# Replacements in a minibinder against a CarD-like protein

The target is a CarD-like/TRCF RNAP-interacting domain-containing protein from Bacillota.

Target sequence: MFSVGEYIVYGVEGVCRVEEAGKLKVAGLDKNRAYYRLRPYYHDGTIYTPVDGKAVMRPVLTREELERLLPRLTELEPLGDVPPDSRAAGEYYRAILSGHDCVALLRLCKTLHAKQNSQTASRRGVNSTELRSWRMAEEMLYGEFGFALGLPPAQVRDYLREKLGG

Starting binder: GPKAVAVRARLRSEEQLRRILERVVEIAERLGMKIDVIIIRTDPEPIADIYVKLDGFVYDPDDPEDVEHFLFEPD

Predicted complex (target, then binder):
């Protein structure tokens, strides 16, 4: 149960502030069900989501937690179990996105980066669905990491490259 | 059926937002869709995109099998 004022990660929407919790008087919501009203950190808007829902909700990583995680991030391999069928691969990537786990998201990014780099005149690189998944993964990662580090998301890639020797 | 309903509107006031939400609910009910999550995006202003969807679903906004889109013009 998250408190009002707390910052959480909410699924693919990323870092949000909890603005209200409980039974809310909003059209479309079940009056007998408890909701969070969330404010996205990087976007103007509002999200209403059930307290007991399926979406991933967790506290944002602290700076200290992220710094302890950094050494593991240096050695991540691309995903090893991506289905060969394009549609099935897309669904596999969507499942990773919904989980909002930074290790899995980084592995997704490495997978699609490698696929793009293998592009030739006779073989296409990433398709449009994969590119959207890749961009979503980066936005989710850099958003949370930026929040934890006190950096704009745009600076996170350079920070990680410096810290990870990449 | 669709996994999300999206309504795009030009948002001029909080009162209009409330009316747009009521309209989105009516559309979702007509389509037999359960509303679990409501997502309101207002960047860039004055445009509002309002999504109602199932909890935990990641949808592709460009796939018509995932999202049914409507325009709402206030009076």
């Amino acid at each position: 149960m998250f408190s009002v004022g707390e910052y959480i990660v909410y699924g693919v929407e990323g870092v949000c502030r909890v603005e209200e919790a409980g039974k809310l008087k909003v059209a479309g919501l079940d009056k007998n069900r408890a909701y969070y009203r969330l404010r996205p950190y990087y976007h103007d808007g509002t999200i209403y989501t059930p307290v007991d829902g399926k979406a991933v909700m967790r506290p944002v990583l602290t700076r200290e937690e992220l710094e302890r995680l950094l050494p593991r991030l240096t050695e991540l391999e691309p995903l090893g179990d991506v289905p060969p069928d394009s549609r099935a691969a897309g669904e596999y990537y969507r499942a990773i996105l919904s989980g909002h786990d930074c290790v899995a998201l980084l592995r997704l990014c490495k997978t699609l980066h490698a696929k793009q780099n293998s592009q030739t005149a006779s073989r296409r690189g990433v398709n449009s669905t994969e590119l959207r998944s890749w961009r979503m993964a980066e936005e989710m990662l850099y958003g949370e990491f930026g929040f934890a580090l006190g950096l704009p998301p745009a600076q996170v890639r350079d920070y990680l490259r410096e810290k990870l020797g990449g | 059926g669709p996994k999300a309903v999206a309504v795009r509107a030009r948002l001029r006031s909080e009162e209009q937002l409330r009316r747009i939400l009521e309209r989105v609910v009516e559309i979702a009910e007509r389509l037999g869709m359960k509303i679990d999550v409501i997502i309101i995006r207002t960047d860039p202003e004055p445009i509002a995109d309002i999504y109602v969807k199932l909890d935990g679903f990641v949808y592709d906004p460009d796939d018509p099998e995932d999202v049914e889109h409507f325009l709402f013009e206030p009076d």

Every structure and every effect on binding described here comes from computation, not experiment.

## Step 1: I39K, I40Y, D55T

The I39K, I40Y, D55T variant is predicted to bind less tightly than the starting binder, which remains the running best. On the binder's second strand, K39 gains a salt bridge to target E13 and Y40 keeps the backbone hydrogen bond to target T46. Loop residue T55 lets go of target G53, K54 and A55. The added charge pair apparently cannot offset the other changes.

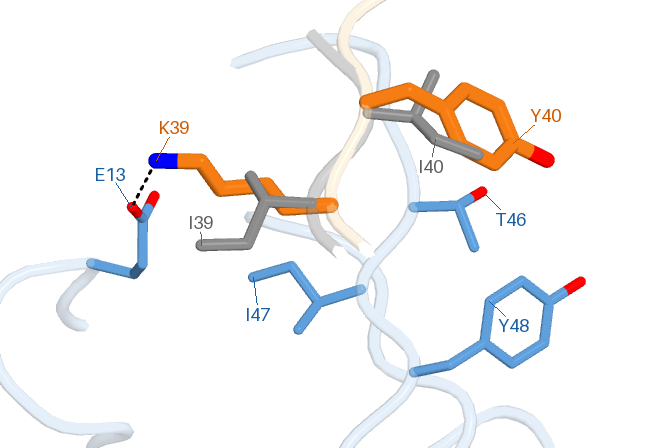
I40Y and I39K near target E13, T46 and I47, with old side chains gray, new ones orange and target residues blue. Only one of the repeated predictions is pictured each time, with dashes for its possible hydrogen bonds; only those that persist from model to model count as bonds in the text.

## Step 2: I40L, V58M

Against the running best, I40L with V58M is predicted to make a poorer binder. L40 retains the contacts with target T46, while M58, in a loop, stays against target R94 and S98 but leaves target V12. That loss may matter, as may giving up isoleucine, whose β-branched shape favors strands.

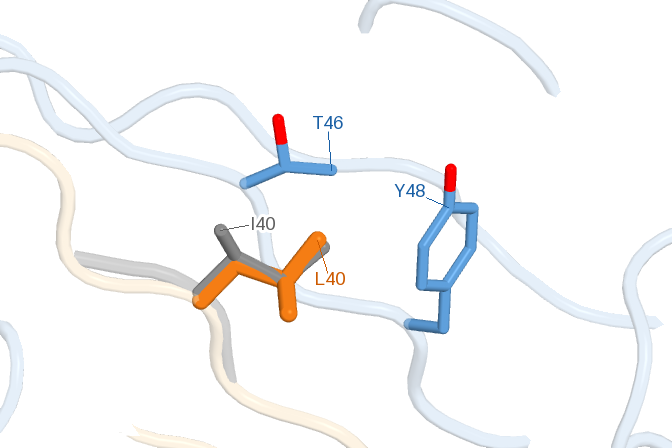
I40L beside target T46 and Y48.

## Step 3: D43L, D55H

Per the model, D43L with D55H probably leaves recognition of the target intact, and the running best stays. L43 releases target H43 and D44, H55 releases target G53 through A55, and binder D62 loses its salt bridge to target R132. These contacts seem dispensable here, unless new packing of binder T42 against target D44 compensates.

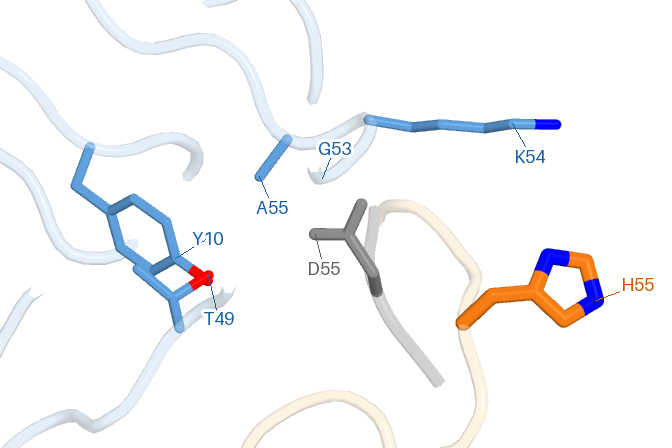
D55H beside target G53, K54 and A55.

## Step 4: I40M, D66N

The modelled complex with the I40M, D66N variant is less tight than with the running best. M40 keeps its hold on target T46 and also reaches target Y48; binder position 66 has no lasting contact either way. The contacts do not explain the decline, though flexible methionine may support the strand less well than isoleucine.

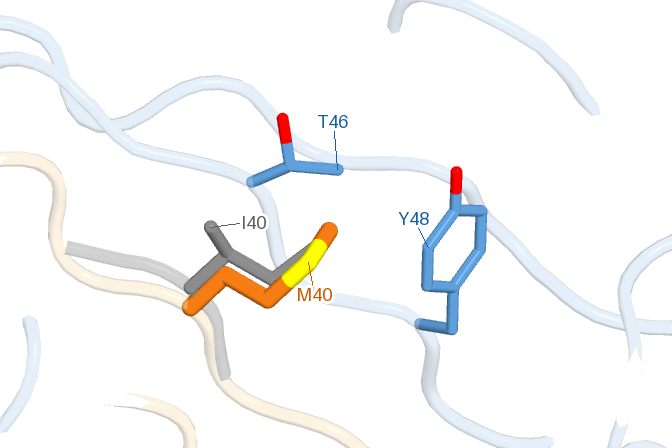
I40M beside target T46 and Y48.

## Step 5: E22I, I40N

E22I with I40N is predicted to leave the binder far poorer than the running best. Originally, helix residue E22 grazes target A27 and I40 pairs with target T46. The variant cannot be placed reliably, so its contacts are unknown. Polar asparagine, a poor strand former, may undermine the pairing.

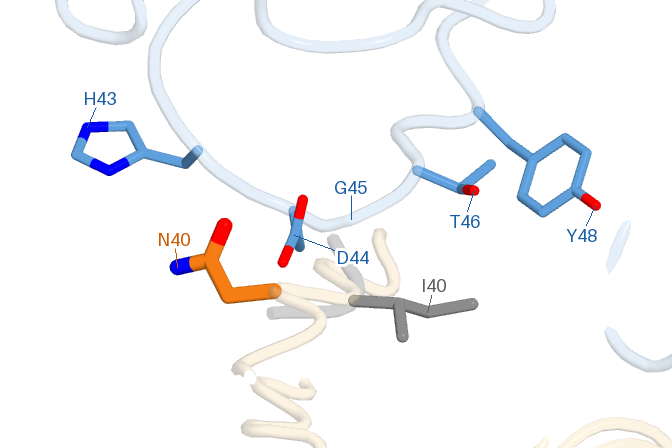
I40N near target G45, T46 and Y48, with the variant laid onto the earlier design's pose.

## Step 6: D36L, R41E, D43G

Per the model, D36L, R41E and D43G together probably impair recognition. L36 trades a salt bridge with target R33 for packing against target P50, and G43 loses touch with target H43 and D44. E41 turns a salt bridge with target E13 into a meeting of negative charges, a plausible source of the penalty.

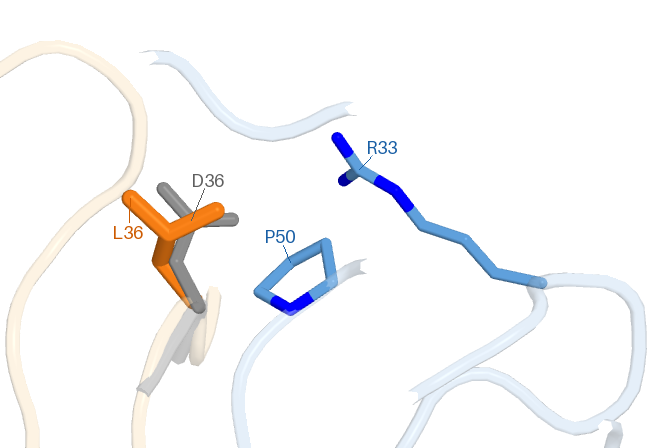
D36L beside target R33 and P50.

## Step 7: D36G, D63N, L71E

The D36G, D63N, L71E variant is predicted to bind far more tightly and becomes the running best. On the second strand, G36 gives up the salt bridge to target R33 and lightly meets target Y35, Y48 and P50. Loop residue N63 brushes target R87, while position 71, on the binder's fourth strand, stays out of contact.

Nearby acids change partners: binder D60 and D62, formerly paired with target R132, now pair with target R94 and R87, respectively. Glycine may let the strand settle differently, and removing a charge at 63 may reorganize the loop, but no replacement can be credited alone.

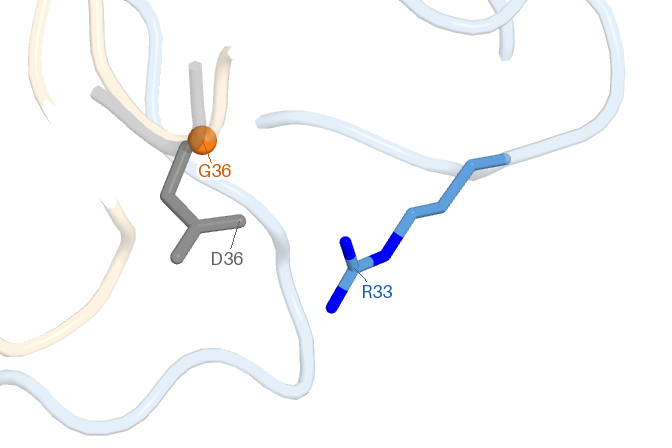
D36G beside target R33.

## Step 8: L21V, I39K, I40S

Against the new running best, L21V, I39K and I40S are predicted to make a far poorer binder. Beforehand, L21 skims target V26 and A27, I39 rests against target E13 and I47, and I40 bonds to the backbone of target T46. No dependable arrangement emerges for the variant, perhaps because exchanging both isoleucines for polar residues destabilizes the pairing strand.

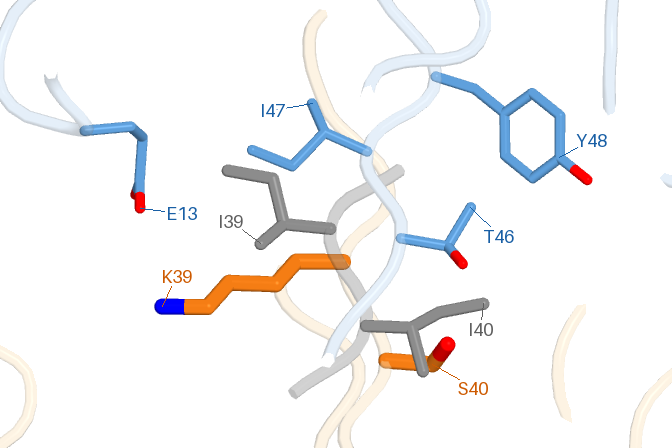
I39K and I40S near target E13, T46, I47 and Y48.

## Step 9: V25L, D60S, D62A

Per the model, V25L, D60S and D62A probably impair recognition severely. Helix residue V25 fits against target A27 and G28, whereas the larger leucine only grazes the latter. S60 and A62 cannot form the salt bridges to target R94 and R87, and binder D55 slips off target G53 and K54. This arginine-bearing target helix seems to favor acidic partners.

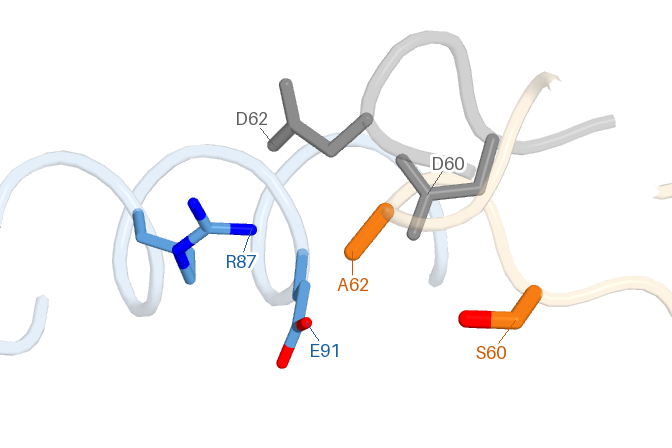
D60S and D62A near target R87 and E91, with the old binder laid onto the new pose.

## Step 10: E22D, R41M, Y59E

The E22D, R41M, Y59E variant is expected to bind about as tightly as the running best and is not carried forward. D22 and E59 preserve glancing contacts with target A27 and R94, respectively. M41 exchanges arginine's hydrogen bond and packing with target H43 for contact with target P40, suggesting that position 41 need not be positive.

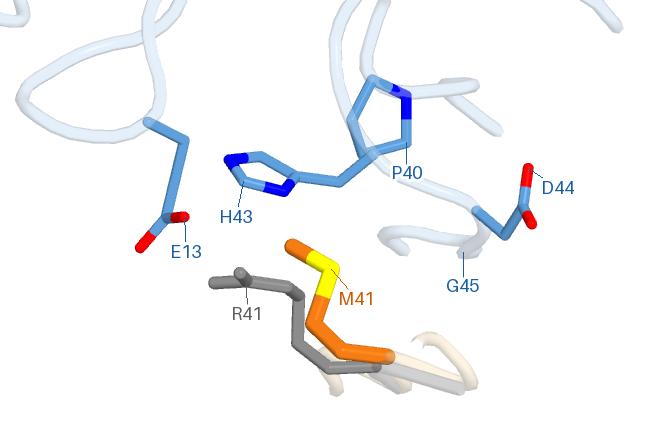
R41M beside target E13, P40 and H43.

## Step 11: R41H, D60Y, P61V

Against the running best, R41H, D60Y and P61V are predicted to give a much poorer binder. H41 hydrogen-bonds to target E13 instead of target H43. Y60 merely brushes target R94, where aspartate made a salt bridge, and V61 loses proline's light contacts. Binder D62 picks up a bridge to that arginine, yet binder D55 loses contacts, so loop shape may matter alongside charge.

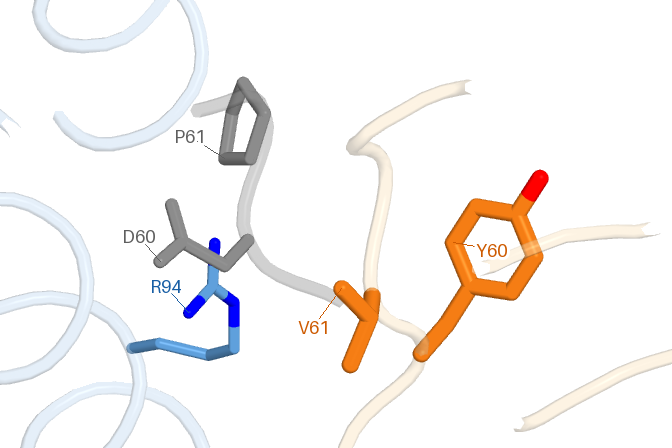
D60Y and P61V near target R94, with the old binder laid onto the new pose.

## Step 12: I38Y, I39F, P61S

Per the model, I38Y, I39F and P61S probably weaken recognition greatly. In the running best, I38 lies against target L29 and Y48 and bonds to the latter's backbone, while I39 meets target E13 and I47. The variant's position is too uncertain to assign contacts. Aromatic rings may crowd the paired strands, and serine may loosen a loop that proline stiffened.

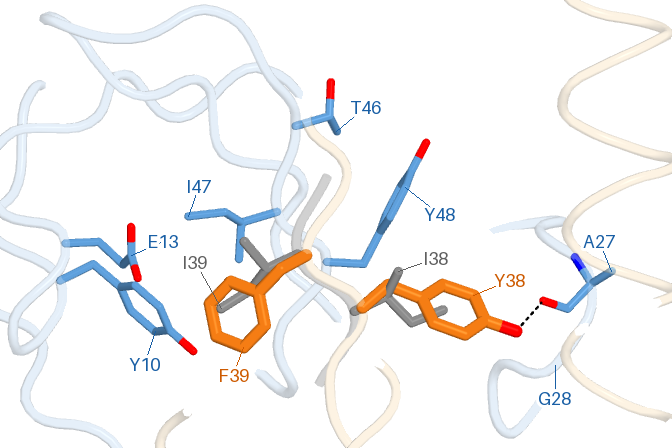
I38Y and I39F near target E13, G28, I47 and Y48.

## Step 13: L21P, D43T, D60H

The computed complex with the L21P, D43T, D60H variant is far less tight than with the running best. H60 still leans on target R94 but lacks the salt bridge, and neither P21 nor T43 holds a contact. Binder I35 also leaves target G28. Because step 3 tolerates losing D43's contacts, the likelier causes are the missing charge and a proline disrupting the binder's first helix.

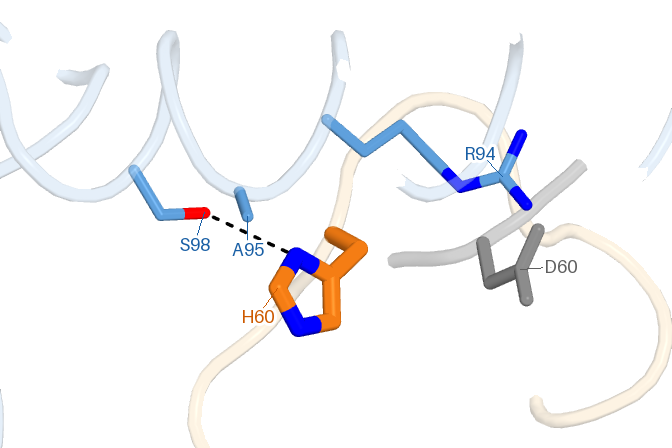
D60H near target R94, A95 and S98, with the old binder laid onto the new pose.

## Step 14: I35V, R41E, D62T

I35V, R41E and D62T are predicted to leave the binder poorer than the running best. The shorter V35 hardly reaches target G28, and T62 loses the salt bridge to target R87. E41 abandons target H43 and sits near target E13, where repulsion may contribute, as in step 6.

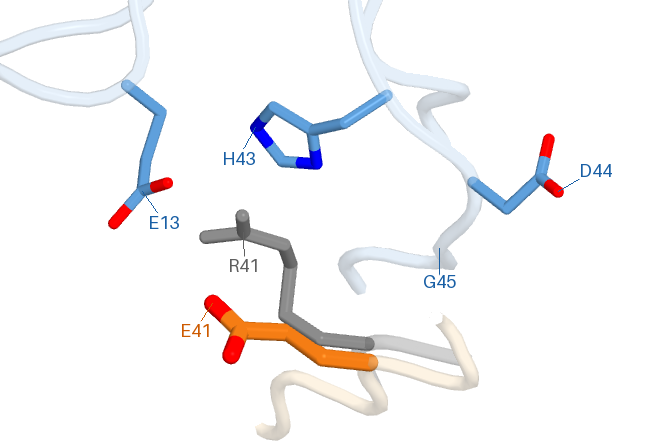
R41E beside target E13, H43 and D44.

## Step 15: I38M, D43I

Per the model, I38M with D43I probably impairs recognition sharply. M38 keeps its contacts with target Y48 but shifts from target L29 to G28. I43 disengages, and binder R41 no longer lies against target H43. Contacts gained with target S98 and R132 do not rescue the variant. Given step 3, the changed fit at 38 is the stronger suspect, though it is not isolated.

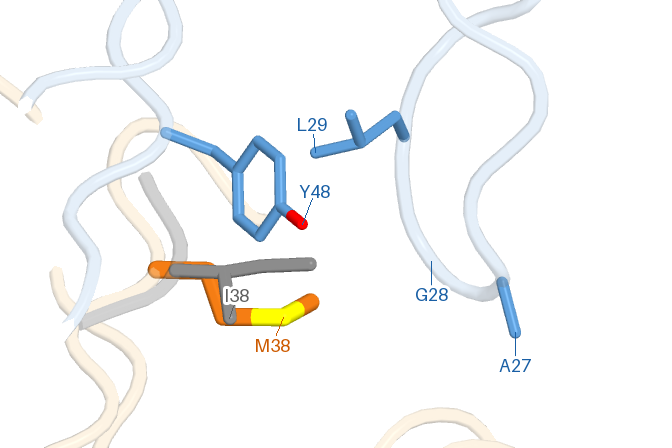
I38M beside target G28, L29 and Y48.

## Step 16: I35V, T42I, V58I

The I35V, T42I, V58I variant is predicted to bind far less tightly than the running best. I42 keeps the backbone pairing with target D44 but lacks threonine's hydroxyl, which also bonded to that backbone. V35 withdraws from target G28 to a light touch, and binder V25 loses target A27. These losses seem to outweigh I58's fuller contact with target R94 and S98.

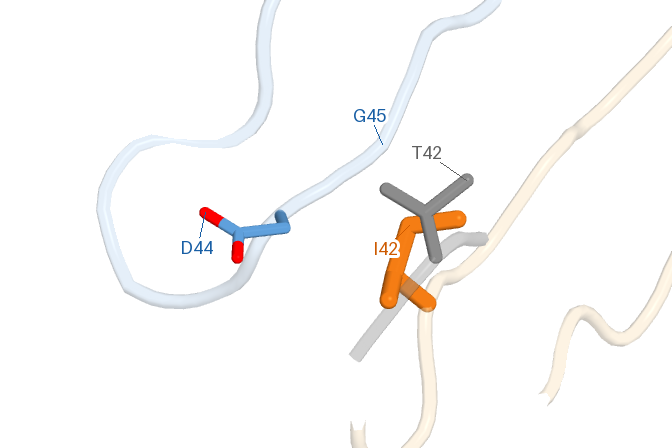
T42I beside target D44 and G45.

## Step 17: L11Y, M33V

Against the running best, L11Y with M33V is predicted to make a better binder, and both replacements are kept. Neither loop position engages the target consistently, before or after, so direct contacts do not explain the gain. An effect on the binder's own fold is possible.

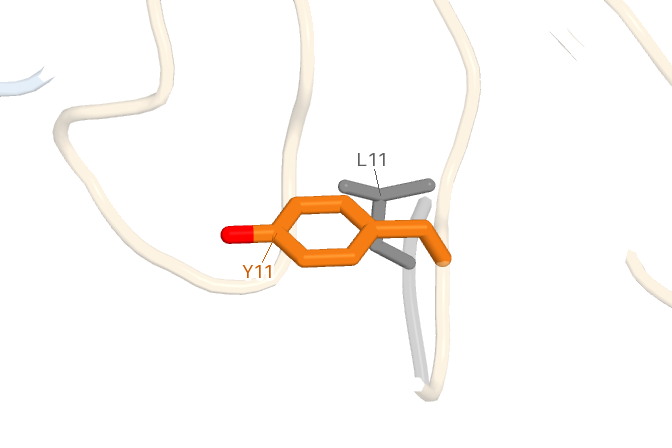
L11Y, with no target residue close enough to be drawn.

## The resulting design

The best design overall comes from step 17 and carries L11Y, M33V, D36G, D63N and L71E. It is predicted to bind far better than the start, through a confidently modelled interface.

Final binder: GPKAVAVRARYRSEEQLRRILERVVEIAERLGVKIGVIIIRTDPEPIADIYVKLDGFVYDPDNPEDVEHFEFEPD

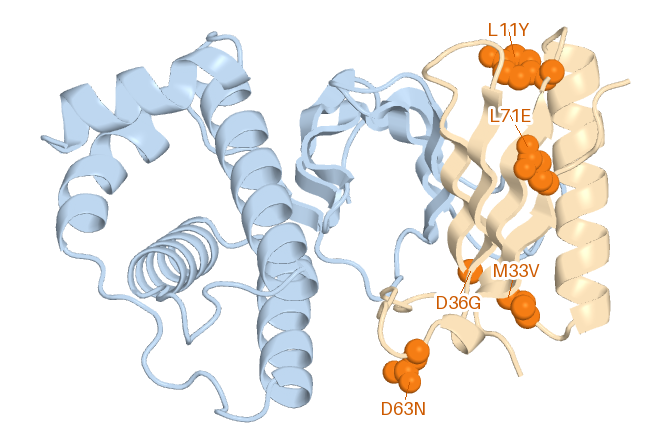
The whole final complex, with the target pale blue, the binder pale orange and side chains that differ from the start as orange spheres.

## What this target wants from a binder

The predictions favor a binder strand that pairs with the target's backbone: binder I38 with target Y48, I40 with target T46 and, just past the strand, T42 with target D44. Isoleucine appears best suited to binder positions 38 to 40, with I38 against target L29 and Y48, and I39 against target E13 and I47. Every variant altering this stretch fares worse, although each carries several replacements.

Around the strand, the predictions favor compact hydrophobic side chains, binder V25 and I35, against the target loop at G28. The target's arginines suit an acidic and polar loop: in the final model, binder D60 bridges to target R94, N63 hydrogen-bonds to target R87, and P61 rests on target R132. Binder R41, D43 and D55 add polar contacts but seem more replaceable. Glycine at 36 is favored in combination with N63 and E71, as is the pair Y11 and V33.

The predictions argue against aromatic, polar or flexible replacements in the isoleucine stretch, a negative charge facing target E13, loss of the acid at binder position 60, and proline within the binder's helix.